The target, a DUF1330 domain-containing protein from Actinomycetota: MAKGYIVARVSVNDPDAYMEYIKNARIAMDKYGATILAAGGKAESLEGDKRDRNVILEFETFDQAKVYFNSPEYQSAREHRAAAGVSEGEFVVIEGVESAH

The starting design, a 77-residue minibinder: GEKEARETLERTRDYVKFFVEEGYVEYERDIFLMYLRFVKRKVKRIMEEEKGKLSEKAQEIYREILAIVEEELKALQ

Folding the sequences together gives this model.
């Protein structure tokens, strides 16, 4: 089966509050099998606008990525970043291509 | 005051433990850096604006927070 990915673009306005999200989200990532491919590294706009924090998570399947996002552990963590004034962004789940054999 | 300073110190130590001692900073460097800069500015502002109102103990605690944050910022260079 093809891998699943969560791709996120994030602007962080309140780093203190956002830190609590990161700490708790990492616990959920470990539990539900997320592999970090990119998280907050160097980013340059090649065309259009960008947000400063960019994340790519890999999962065994598209459905597993949704299981993680909808999990009690992740949703509890998410409340910290969803509070007013903390962060803005887009979180997208996408299906990868299958490897050729 | 002193209580708020102690709570801030405890949180700072917990985050340093999580990100640095347990290795999570490797993948969350940008956020940890933003947090450290934010805490540094906040503590410096409190010490300046509440100069003369802070107990000696509270001032010691805020100086300890700054020392921790500045050491970690240097390490992330």
């Amino acid at each position: 089966m093809a891998k699943g990915y969560i791709v996120a673009r994030v602007s962080v306005n309140d780093p203190d509050a956002y830190m609590e999200y990161i700490k708790n989200a990492r616990i959920a990532m470990d539990k539900y099998g997320a592999t970090i491919l990119a998280a907050g590294g160097k980013a340059e706009s090649l065309e259009g606008d960008k947000r400063d924090r960019n994340v790519i998570l890999e999962f065994e399947t598209f459905d597993q990525a949704k299981v993680y996002f909808n999990s009690p552990e992740y949703q509890s963590a998410r409340e910290h970043r969803a509070a007013a004034g903390v962060s803005e962004g887009e979180f997208v789940v996408i299906e990868g291509v299958e490897s050729a054999h | 005051g002193e209580k708020e300073a102690r709570e801030t110190l405890e949180r700072t130590r917990d985050y340093v433990k999580f990100f640095v001692e347990e290795g999570y900073v490797e993948y969350e460097r940008d956020i940890f850096l933003m947090y450290l800069r934010f805490v540094k500015r906040k503590v410096k502002r409190i010490m300046e604006e509440e100069k003369g109102k802070l107990s000696e103990k509270a001032q010691e605690i805020y100086r300890e927070i700054l020392a921790i944050v500045e050491e970690e910022l240097k390490a992330l260079q």

The site combines a helical stretch of the target, from P15 to R26, with strand and loop residues including V12, I36, A39, G40 and R53. The binder faces it with helix 1, helix 2 and the loop between them. All structures and binding effects here are computed rather than measured. Each variant is made from the baseline, the best design so far, and compared with it.

F19, in binder helix 1, rests against the target's M19 and I22. Should the F19Y variant bind worse than the starting design? No, it is predicted to bind about as well, and F19 stays. Tyrosine meets the same residues, so its hydroxyl seems to add little.

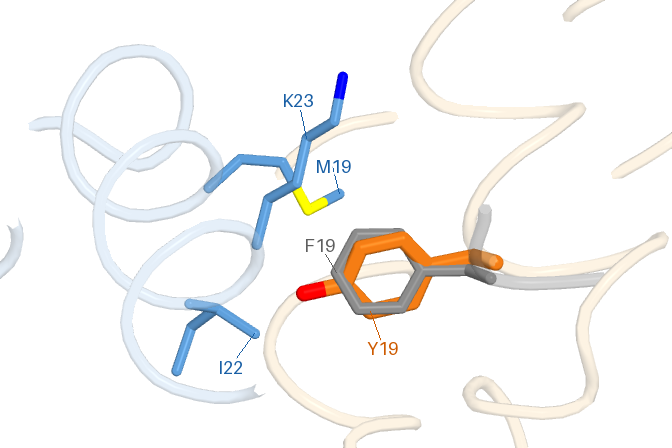
The binder's F19Y, with the old side chain in gray, the new one in orange, and target M19, I22 and K23 in blue. These views use one predicted model apiece and draw its polar contacts as dashes; the text goes by what most predictions agree on, which may be fewer bonds.

The binder's F18, in helix 1, lies against target K23 and R26, while its M34, in helix 2, covers target V12 and P15. Do F18Q and M34V together strengthen binding? No, predicted binding gets weaker. The complex cannot be modelled reliably, so contacts offer no explanation, and neither replacement can be blamed alone.

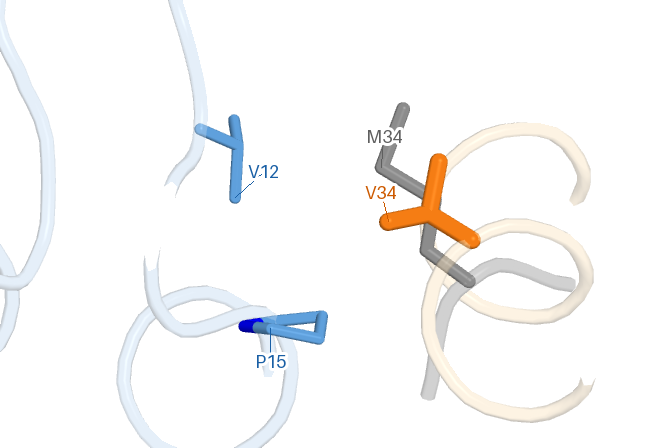
The binder's M34V beside target V12 and P15.

Y27, in the binder's loop, touches target R26 and I36. True or false: with Y27R, the binder no longer binds as well as the baseline. False; it is expected to bind about equally, and the baseline is unchanged. Arginine only grazes target I36 and A39, and some binder contacts with target M19 and I22 lapse. The ring at position 27 appears dispensable.

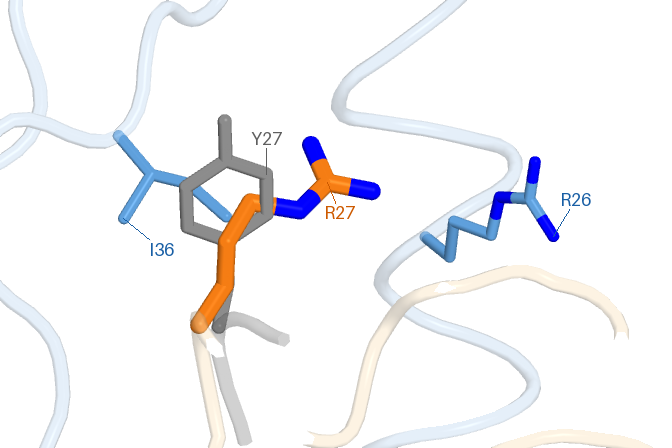
The binder's Y27R near target R26 and I36.

The binder's next loop residue, E28, leans on target I22 and forms a salt bridge with target R53. Does E28D sacrifice binding strength? No, computed strength improves greatly, and this variant becomes the baseline. Aspartate, shorter by one methylene, keeps the bridge and sits against target A39. Binder Y24 gains contact with target I22 and I36, and binder K42 pairs with target D16, although other contacts go, including binder D30's bridge to target R53. The shorter acid may let the loop settle more snugly.

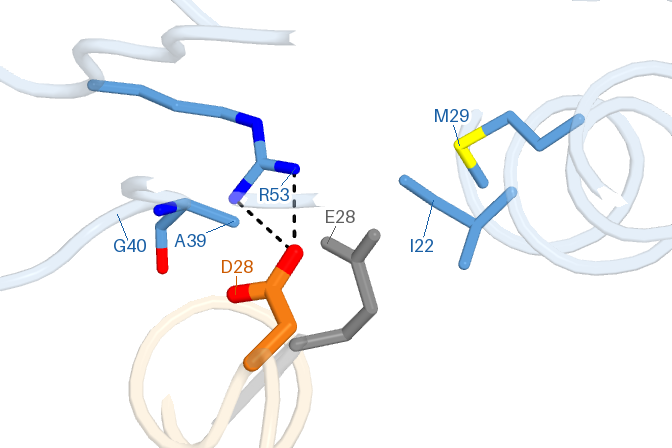
The binder's E28D among target I22, A39, G40 and R53.

Y24, also in the binder's loop, now lies across target I22, R26 and I36. Would the Y24D variant outcompete the baseline? No, it is predicted to lose by a wide margin. Aspartate merely brushes target R26. A small, charged group is probably a poor substitute for a ring covering nonpolar surface, even with an arginine nearby.

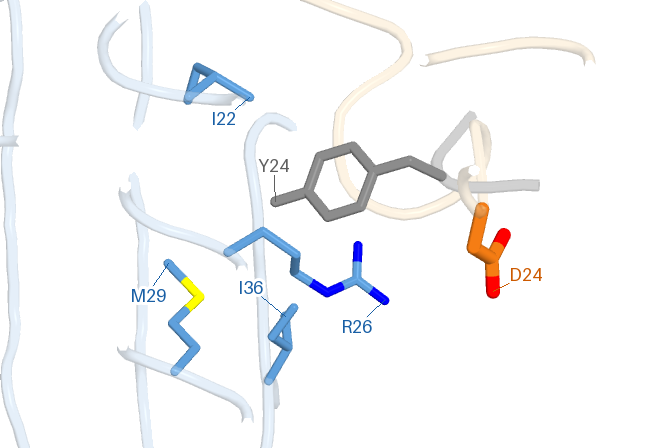
The binder's Y24D with target I22, R26 and I36.

Binder D28 meets target A39 and R53, and binder M34 meets target V12 and P15. Does combining D28E with M34L improve binding, or is it a liability? It is a large predicted liability. Leucine keeps methionine's partners, but glutamate shifts back to target I22, and the contacts gained by binder Y24 and K42 disappear. Given the effect of E28D alone, its reversal could account for the loss, leaving leucine's effect unknown.

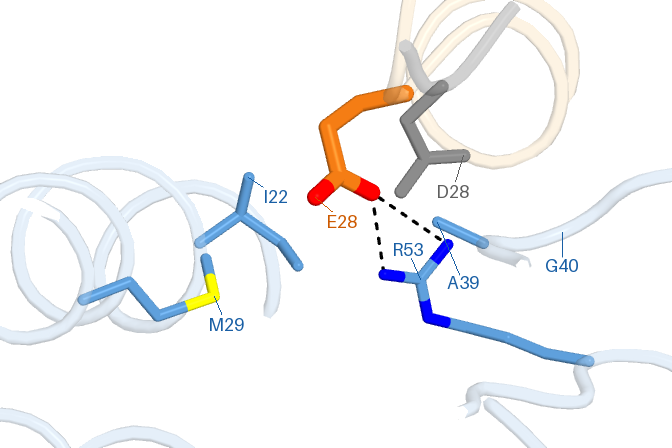
The binder's D28E beside target I22, A39 and R53.

Binder F18 rests on target K23 and R26, while binder D28 pairs with target R53. Should a variant carrying F18D and D28Y bind worse than the baseline? Yes, it is expected to be far worse. The new aspartate forms a salt bridge with target K23, and the tyrosine lies against target I22 and R53 with no charge to offer. Losing the ring at 18, the acid at 28, or both could be responsible.

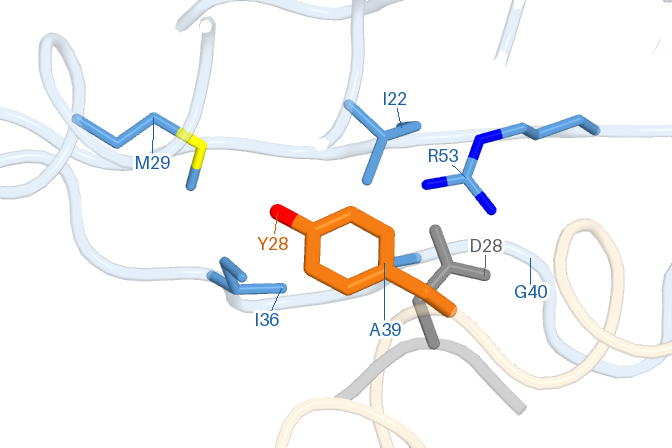
The binder's D28Y near target I22, I36, A39 and R53.

In the baseline, binder F19 touches only target M19. Does F19W strengthen binding? No, modelled binding weakens. Tryptophan reaches target I22 as well, but binder I31 loses contact with target R53. Since tyrosine is tolerated in the starting design, the bulkier double ring may be nudging its neighbours out of place.

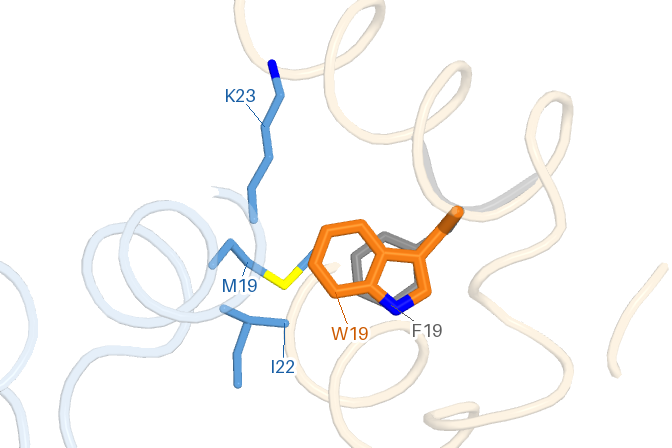
The binder's F19W with target M19, I22 and K23.

Binder F18 still lies along target K23 and R26. True or false: with F18S alone, the binder falls short of the baseline. True, it is predicted to bind far less well. Serine makes no lasting contact, and binder Y24 slips off target I22 and I36. The phenyl ring likely covers the hydrocarbon stems of lysine and arginine while helping to position the loop, which fits the poorer showing of the variants containing F18Q and F18D.

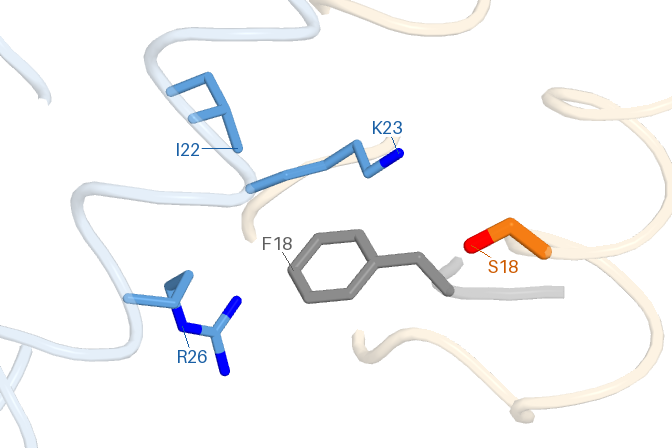
The binder's F18S beside target I22, K23 and R26.

Y24L puts a nonpolar side chain in place of the binder ring that spans target I22, R26 and I36. Would this variant outcompete the baseline? No, the prediction is that it would lose. Leucine retains only target R26, and binder K42 loses its bridge to target D16. The setback is smaller than with aspartate, suggesting that nonpolar character helps but the ring's reach matters too.

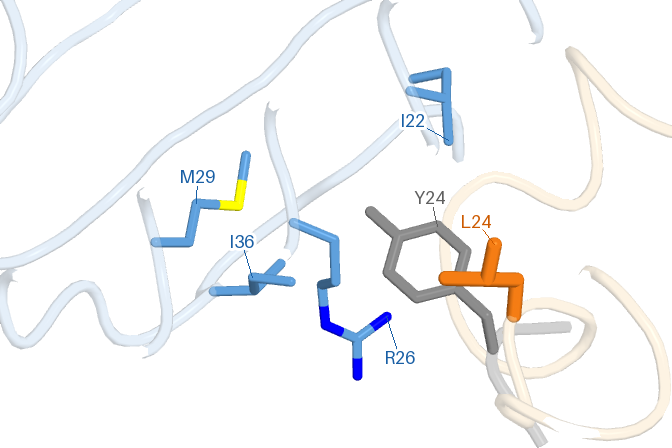
The binder's Y24L near target I22, R26 and I36.

Binder D28 sits by target A39 and pairs with target R53. Is D28M an improvement or a liability? It is a severe liability for computed binding. Methionine turns to target M19 and I22, and the salt bridge is gone. Binder Y27 picks up contacts while helix 1 sheds some, but the new packing apparently cannot replace a well-placed charge.

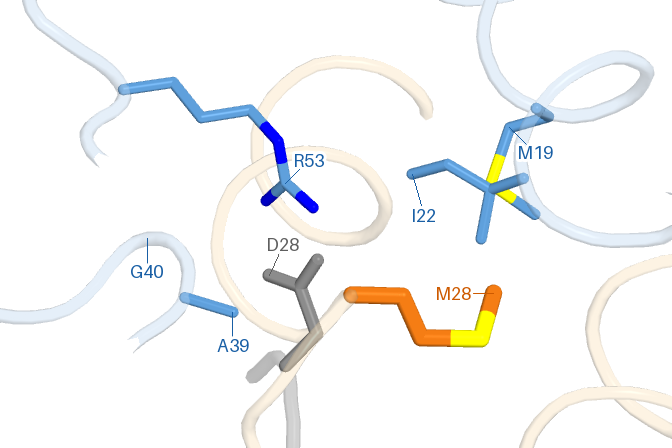
The binder's D28M among target M19, I22, A39 and R53.

Binder Y27 now touches target I36, and binder D30, in helix 2, touches target G40. Should the variant with Y27I and D30N bind worse than the baseline? No, it is predicted to bind better, and both replacements are carried forward. Isoleucine keeps the contact with target I36, while asparagine hydrogen-bonds to the backbone of target G40. An amide can donate a hydrogen bond where a carboxylate cannot, which may help, but neither replacement is tested alone.

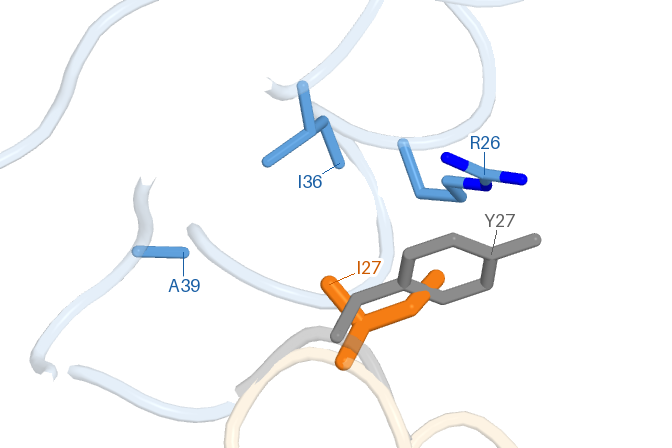
The binder's Y27I with target R26, I36 and A39.

I31, in binder helix 2, nestles among target V12, Y18, M19 and R53. Does I31E strengthen binding? No, predicted binding becomes much weaker. No dependable bound arrangement emerges, so the new contacts are unknown. Burying a charge in this largely nonpolar patch is a plausible cost.

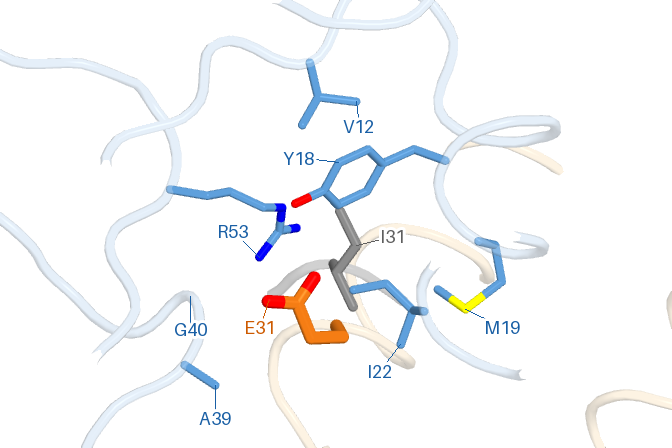
The binder's I31E among target V12, Y18, M19 and R53.

D28S keeps a small side chain in the binder's loop but removes the acid that meets target A39 and R53. True or false: this variant no longer matches the baseline. True, it is expected to bind much less well. Serine scarcely reaches either partner, and binder F18 loses target R26. Small size without the charge appears insufficient.

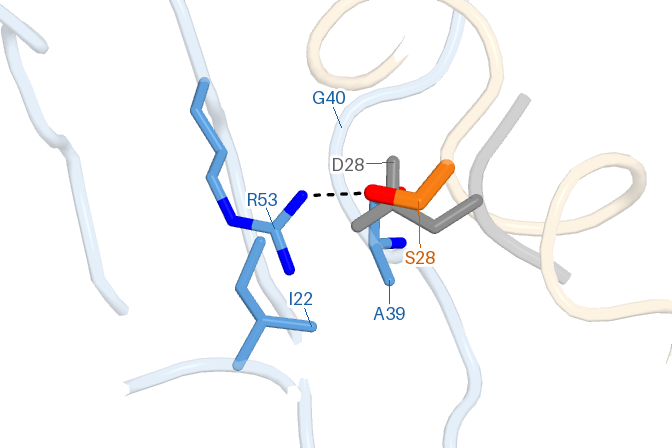
The binder's D28S beside target A39, G40 and R53.

V39, in binder helix 2, touches target D16. Does V39M sacrifice binding strength? No, modelled strength improves, and the replacement joins the baseline. Methionine has the same partner, so the contacts do not explain the gain, though a longer, flexible side chain might fit more closely.

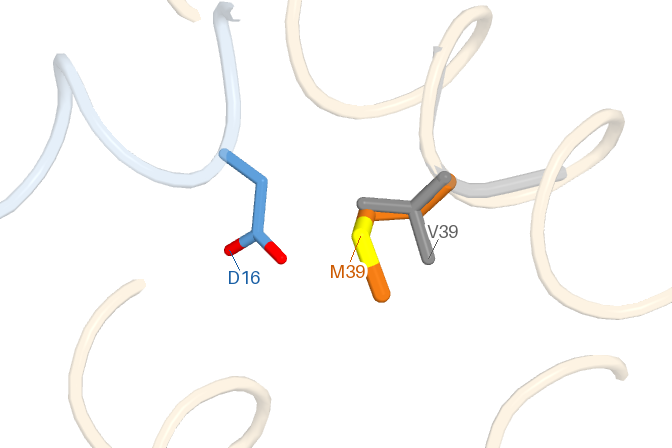
The binder's V39M next to target D16.

Binder D28 still adjoins target A39 and bridges to target R53. Would the D28F variant outcompete the baseline? No, it is predicted to lose heavily. Phenylalanine settles on target I22 and I36, the bridge is lost, and binder Y24 comes off target I22. Besides lacking the charge, the ring may compete with that tyrosine for the same surface.

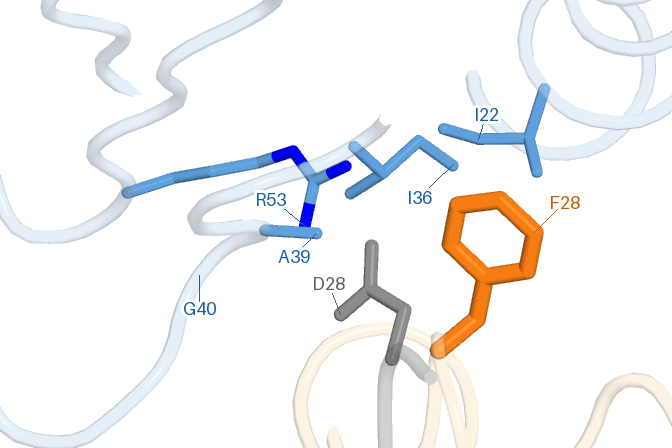
The binder's D28F near target I22, I36, A39 and R53.

The best design overall carries Y27I, E28D, D30N and V39M, and is predicted to bind far better than the start.

Its sequence: GEKEARETLERTRDYVKFFVEEGYVEIDRNIFLMYLRFMKRKVKRIMEEEKGKLSEKAQEIYREILAIVEEELKALQ

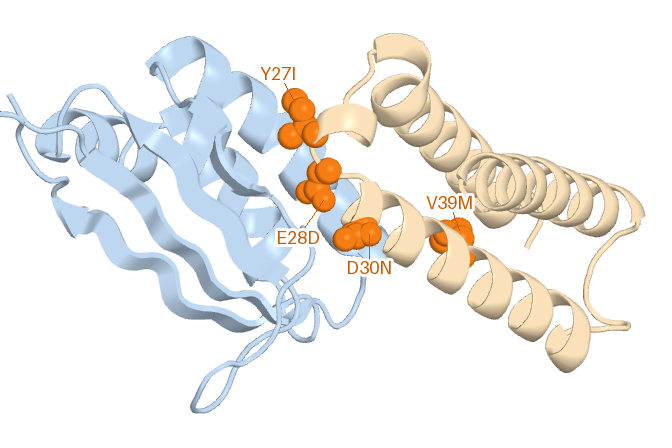
The whole final complex, with the target in pale blue, the binder in pale orange, and side chains that differ from the start as orange spheres.

Against this target, the predictions favor a short acid at binder position 28, beside target A39 and paired with target R53. They also favor aromatic rings at binder positions 18 and 24, over target I22, K23 and R26, and a nonpolar residue at 31, against target Y18 and M19. Isoleucine at 27 with asparagine at 30 is favored as a pair, and methionine is preferred to valine at 39. In the modelled complex, binder M34, Y35 and F38 cover the region around target P15, and binder R11 and K42 pair with target D16, though none is tested individually.

The predictions argue against lengthening or neutralizing the binder's acid at 28, removing the rings at 18 or 24, placing an acid at 31, or enlarging 19 to tryptophan.